Researcher: The target is the bacterial UPF0235 protein AVDCRST_MAG63-1646: MADVIISVRVTPRGDRDGVLGVRDGVLLVRVAAPPVGGAANQACVRLIADAFGIRKSQVEIAGGAGARDKRVVLRGVTPDDAARRLAALAAAPDNKKTAP

The starting minibinder is: SLYFLNIVLKRERGKPIQINFVFDEEGRLRRILVYDYETEELREIPEGEWSPELRRMARRTLEEARRRQ

Folding the sequences together gives this model.
Amino acid sequence: MADVIISVRVTPRGDRDGVLGVRDGVLLVRVAAPPVGGAANQACVRLIADAFGIRKSQVEIAGGAGARDKRVVLRGVTPDDAARRLAALAAAPDNKKTAP
Amino acid sequence: SLYFLNIVLKRERGKPIQINFVFDEEGRLRRILVYDYETEELREIPEGEWSPELRRMARRTLEEARRRQ
């Protein structure tokens, strides 16, 4: 069984937490927490878990923990599920579209 | 773990397509899954149908993702 690793870009210091959409294959996430410490990473994990309909324990930041460009492991998510979920997030995120 | 990377290709007419490249931990391409936003269908392109162009796109996508690391 394989877990899926996706690319995520985090914009710290936003007004509120939110999934902004998908651009060039990268999931765009905005967090209100400052980039220092674990708060931004914790918000990122929560947002991604919600976006994929999985538990926070299934989401792990495998690379880029101190950076805006992160590699994120989604445990128990198949490539087929990831493809469908990313497509859905690109079409109708939980907030407004950010950029074309 | 499988590395999941994708690109979205815009078409002159119709909705875009999402091409998803699945790599193993060694960076070897294992699957290509295509989602068509217009038909809303997800299809796998069998390995025997991977064109040199698709393989080049996959390589480029992986290289770009590694640069962001």
């Amino acid at each position: 069984m394989a877990d899926v690793i996706i690319s995520v870009r985090v914009t710290p210091r936003g007004d509120r937490d939110g999934v902004l959409g998908v651009r060039d294959g990268v999931l765009l996430v905005r967090v209100a927490a400052p980039p220092v410490g674990g708060a931004a990473n914790q918000a990122c994990v929560r947002l991604i878990a919600d976006a994929f309909g999985i538990r926070k324990s299934q989401v792990e930041i495998a690379g880029g923990a101190g950076a805006r460009d992160k590699r994120v492991v989604l445990r128990g998510v198949t490539p087929d599920d990831a493809a469908r979920r990313l497509a859905a997030l690109a079409a109708a995120p939980d907030n407004k579209k950010t950029a074309p | 773990s499988l590395y999941f990377l994708n690109i979205v290709l815009k078409r002159e007419r119709g909705k875009p397509i999402q091409i998803n490249f699945v790599f193993d931990e060694e960076g070897r391409l294992r699957r290509i899954l295509v989602y068509d936003y217009e038909t809303e269908e997800l299809r796998e392109i069998p390995e025997g149908e991977w064109s040199p162009e698709l393989r080049r796109m996959a390589r480029r996508t992986l290289e770009e993702a590694r640069r962001r690391q």

Modeller: Every structure and binding outcome here comes from computation rather than experiment.

Researcher: Would L2V be worth keeping in the binder?

Modeller: Yes, predicted binding improves, making it the running best. In the binder's first strand, V2 keeps the backbone hydrogen bonds to target D3 and I5 but rests against target V4 instead of A2. Valine's preference for strands may help this pairing.

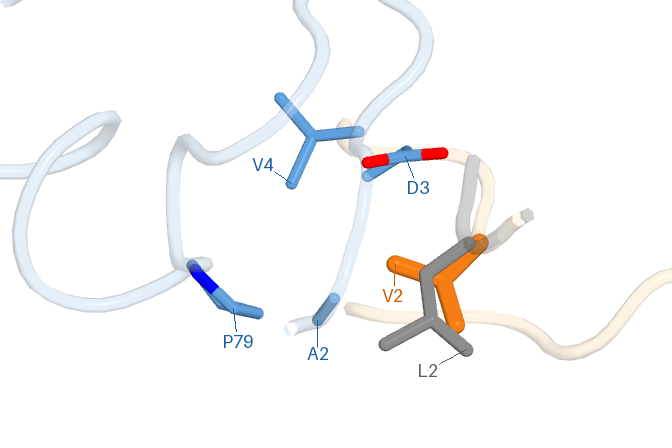
L2V near target A2, D3 and V4, with the old side chain gray, the new one orange and target residues blue. Each close-up shows one of several predicted models, with close polar atoms joined by dashes; some don't hold up in repeat predictions, and the text doesn't count them.

Researcher: Which binds more tightly, V8T+N20F or the running best?

Modeller: The running best, by a wide predicted margin. In the second strand, F20 extends asparagine's contact with target A83 to L86 and A87, while binder position 8 makes no lasting contact either way. Binder Q18 loses its hydrogen bonds to that target helix, a possible cost, but neither mutation can be blamed alone.

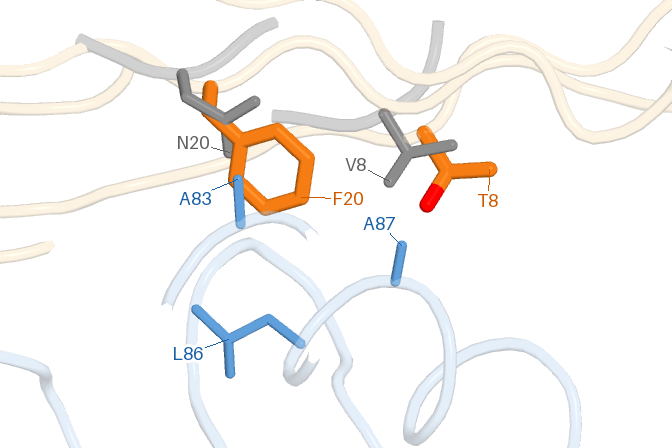
V8T+N20F, with target A83, L86 and A87.

Researcher: How would S1F+R31N change engagement with the target?

Modeller: It greatly weakens modelled engagement. F1 adds contact with target D3, but N31, in the third strand, gives up arginine's salt bridge to target D80, and binder L33 loses D80 too. The missing charge pair is a plausible cause, though the mutations come together.

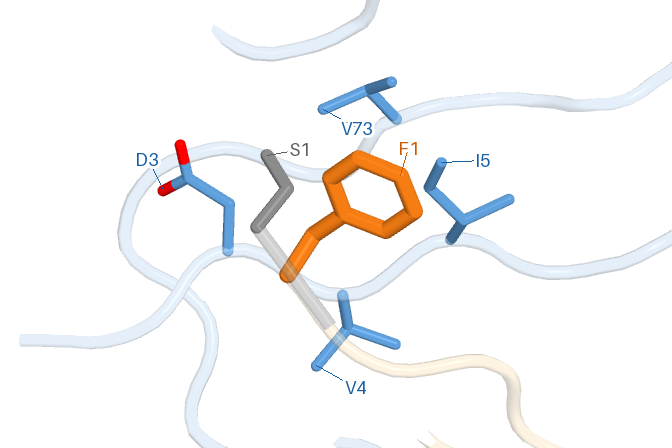
S1F beside target D3, V4 and I5.

Researcher: Is Q18I worth adopting?

Modeller: No, predicted binding declines. Binder Q18, in the second strand, hydrogen-bonds to the backbone of target A83 and A87. Isoleucine still touches A87 but cannot make those bonds, which probably matter in this pose.

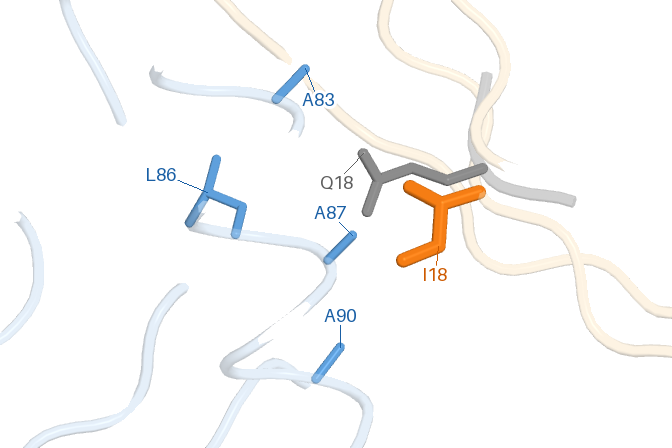
Q18I near target A83, A87 and A90.

Researcher: How does N20F+Y37L compare with the running best?

Modeller: This candidate is predicted to bind more tightly and takes its place. F20 again covers target A83, L86 and A87, while loop residue L37 only grazes target A87 and A91, where tyrosine lay closely. The binder shifts, with its S1 now pairing with the backbone of target M1 and D3. The smaller residue 37 may let the binder settle around phenylalanine, but neither mutation is tested alone.

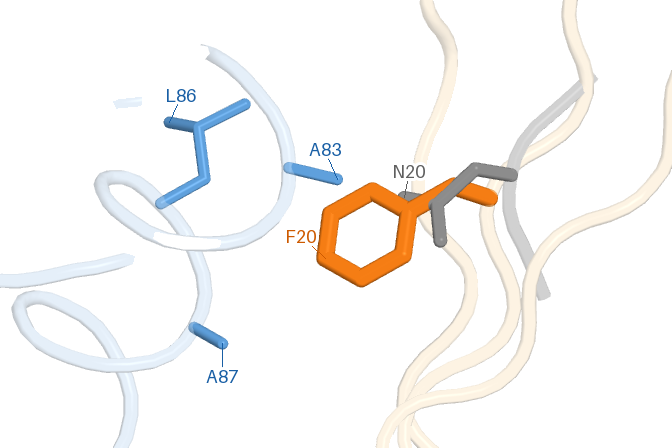
N20F with target A83, L86 and A87.

Researcher: What does L5D do to engagement?

Modeller: It sharply weakens it in the prediction. Binder L5 lies against target V4, A82 and L86 and pairs with the backbone of target I5. Aspartate hardly reaches I5, and binder S1 and Y3 lose their bonds to target D3. A charge in this hydrophobic patch probably loosens the strand pairing.

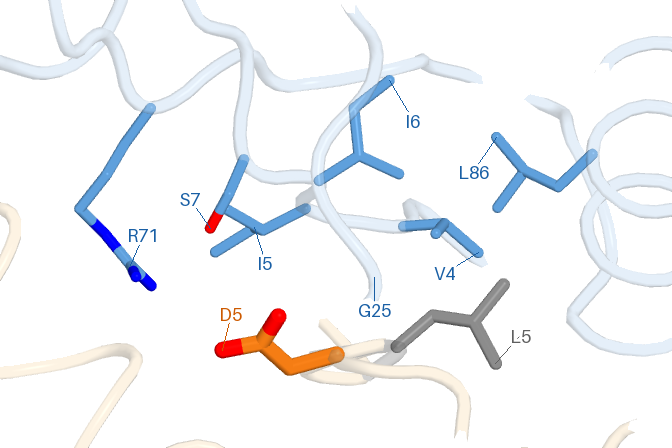
L5D among target V4, I5 and L86.

Researcher: Would V2E+F4Y be worth keeping?

Modeller: No, predicted binding falls steeply. Binder V2 and F4 both lean on target I5, so added polarity may suit that spot poorly. The candidate cannot be placed reliably on the target, however, so there are no new contacts to explain the loss.

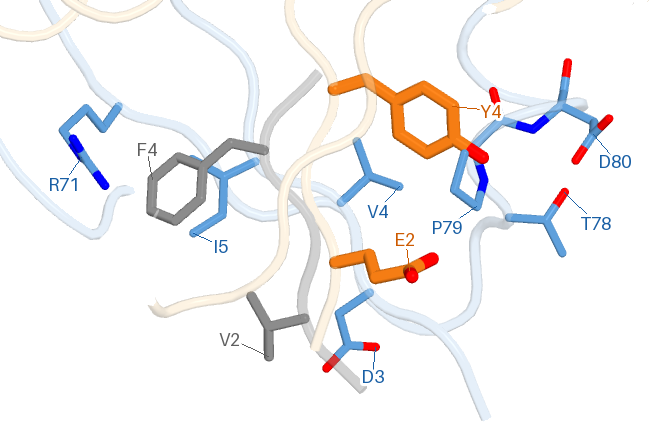
V2E+F4Y laid onto the earlier pose, with target D3, I5 and R71.

Researcher: Which holds the target more tightly, Q18I+A65S or the running best?

Modeller: The candidate does in the prediction, so both mutations carry forward. I18 touches target A87, as glutamine does, and helix residue S65, like alanine, only brushes target S7. Binder I7 gains target L86, while binder F20 loses A87. In the shifted pose Q18 has no hydrogen bonds with the target to lose, which may be why isoleucine now fits, although S65 could contribute.

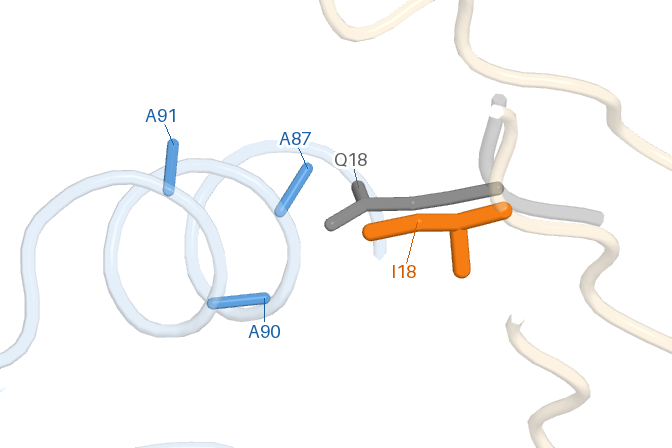
Q18I beside target A87, A90 and A91.

Researcher: How would I7L+Q69N affect engagement?

Modeller: It leaves modelled engagement about the same, so the running best stays. L7 keeps target G25 but loses target V22 and L86. At the binder's end, N69 still touches target R71 but hydrogen-bonds to the backbone of target D69 instead. These changes may be minor or may offset each other.

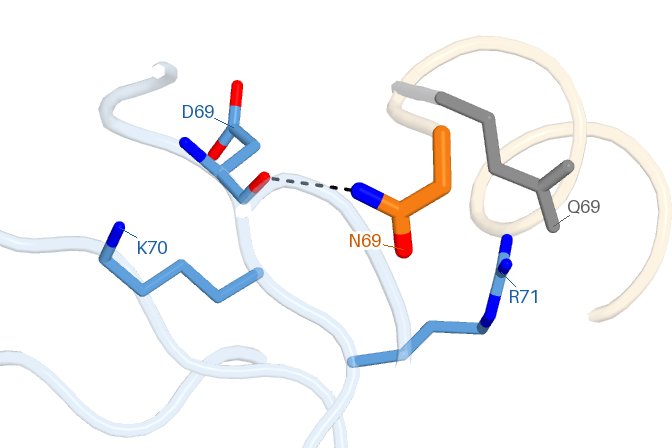
Q69N with target D69, K70 and R71.

Researcher: Would adopting I18E help binding?

Modeller: No, predicted binding drops greatly. E18 still touches target A87, and binder F20 regains it, while binder R68 loses target D69. Those contacts explain little, but placing a charge against an alanine-rich surface is probably costly.

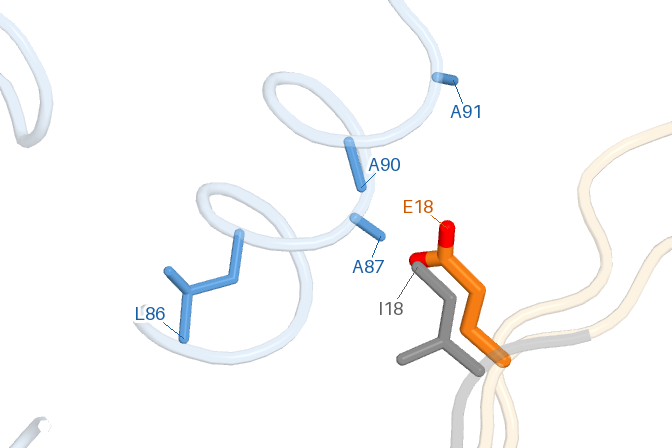
I18E near target A87, A90 and A91.

Researcher: Between Q69M and the running best, which binds more tightly?

Modeller: Neither; they are predicted to be equivalent, and Q69 stays. Methionine keeps the contact with target R71 without the hydrogen bond, suggesting that this bond adds little.

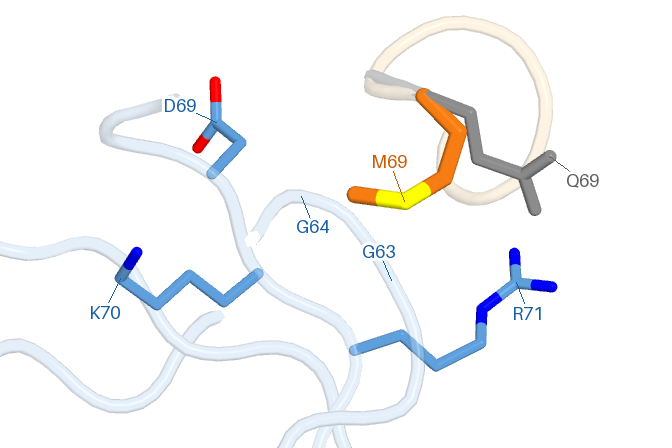
Q69M beside target D69, K70 and R71.

Researcher: How does Y3K+L9F alter engagement?

Modeller: It weakens predicted engagement. K3 loses tyrosine's contacts with target A2 and P79 and the backbone bond to target I5. F9 reaches target V22, G25 and L86, where leucine only skims V22, but the pose moves and binder S1 comes unpaired. The losses early in the strand may outweigh that gain.

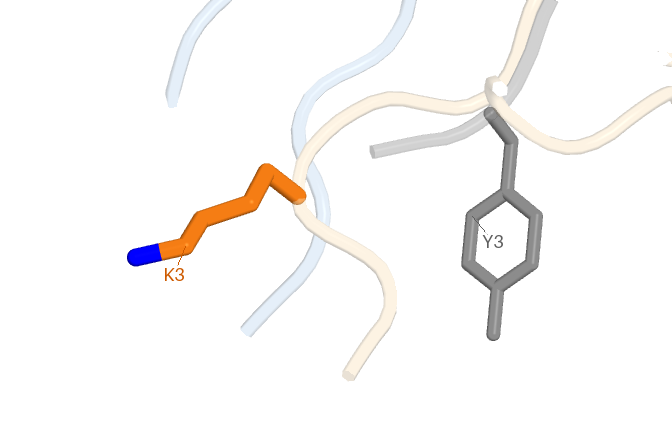
Y3K, with the old binder laid onto the new pose and no target residue close enough to draw.

Researcher: Is V2A+K10R worth keeping?

Modeller: Not especially; predicted binding barely changes, so it is left out. Alanine preserves valine's contact with target I5, and binder position 10 has no consistent target partner with either side chain.

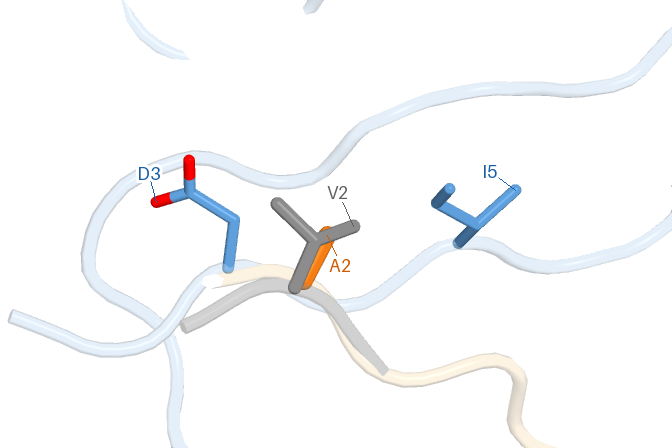
V2A near target D3 and I5.

Researcher: Which binds more tightly, S1W+R68H or the running best?

Modeller: The running best, according to the prediction. W1 keeps serine's backbone bonds to target M1 and D3. In the binder's helix, R68 lies against target V26 and D69, whereas H68 only grazes target D69 and R71. That lost packing may cost more than is gained by removing a positive charge near target R9, though tryptophan could share the blame.

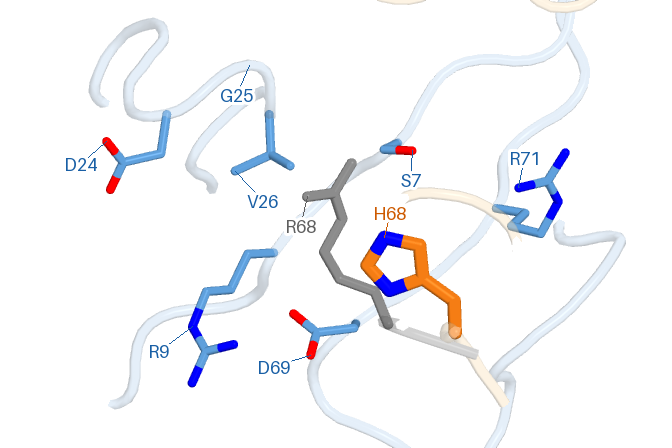
R68H among target R9, V26, D69 and R71.

Researcher: What would F4I do to engagement?

Modeller: Computed engagement is essentially unchanged, and binder F4 stays. Both side chains rest on target I5, so the aromatic ring seems dispensable.

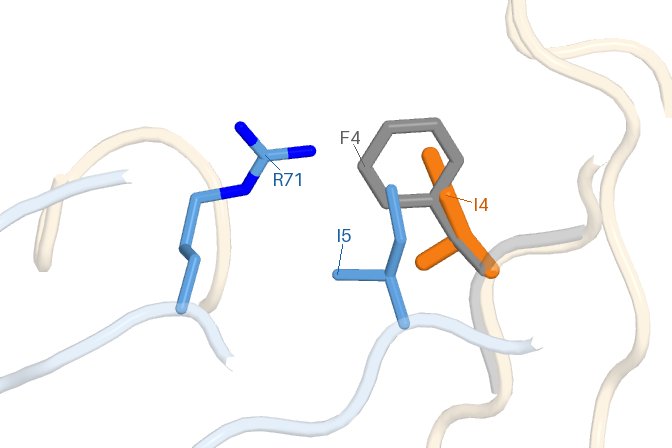
F4I with target I5 and R71.

Researcher: Would F20N+S65A be worth adopting?

Modeller: No, predicted binding declines sharply. N20 keeps target A83 but loses L86, while position 65 still only brushes target S7. The first strand returns to its earlier pairing even with binder L37 present. This suggests that F20 supports the shifted pose, although the double mutation does not isolate it.

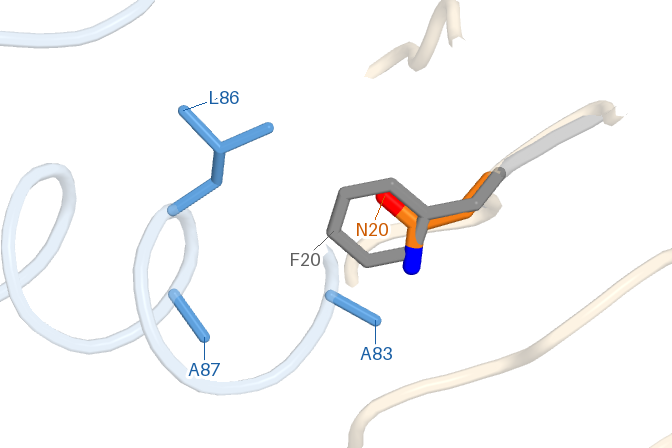
F20N beside target A83, L86 and A87.

Researcher: Which design is best overall?

Modeller: The one carrying L2V+Q18I+N20F+Y37L+A65S, which has a confidently modelled interface and far better predicted binding than the start: SVYFLNIVLKRERGKPIIIFFVFDEEGRLRRILVYDLETEELREIPEGEWSPELRRMARRTLEESRRRQ

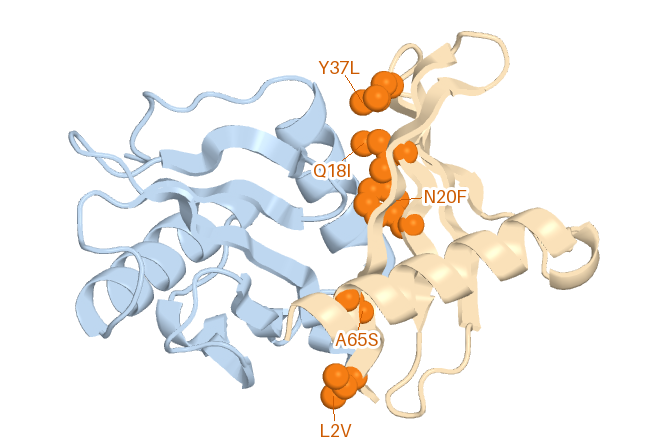
The final complex, with the target pale blue, the binder pale orange and the side chains that differ from the start as orange spheres.

Researcher: What does this target want from a binder?

Modeller: The predictions favor a first strand paired with the backbone of target M1, D3 and I5, with binder Y3 against target A2 and P79 and a hydrophobic L5 against target V4 and A82. Binder positions 2 and 4 tolerate smaller nonpolar side chains.

Over target A83, L86 and A87, they favor binder F20 and I18, though only in context: F20 helps alongside L37, and I18 alongside S65 in the shifted pose. They also appear to favor keeping binder R31 for target D80 and binder R68 for target V26 and D69, while binder position 69 is forgiving.

They argue most clearly against acidic side chains at binder positions 5 and 18, and, less certainly, against adding charge at positions 2 and 3.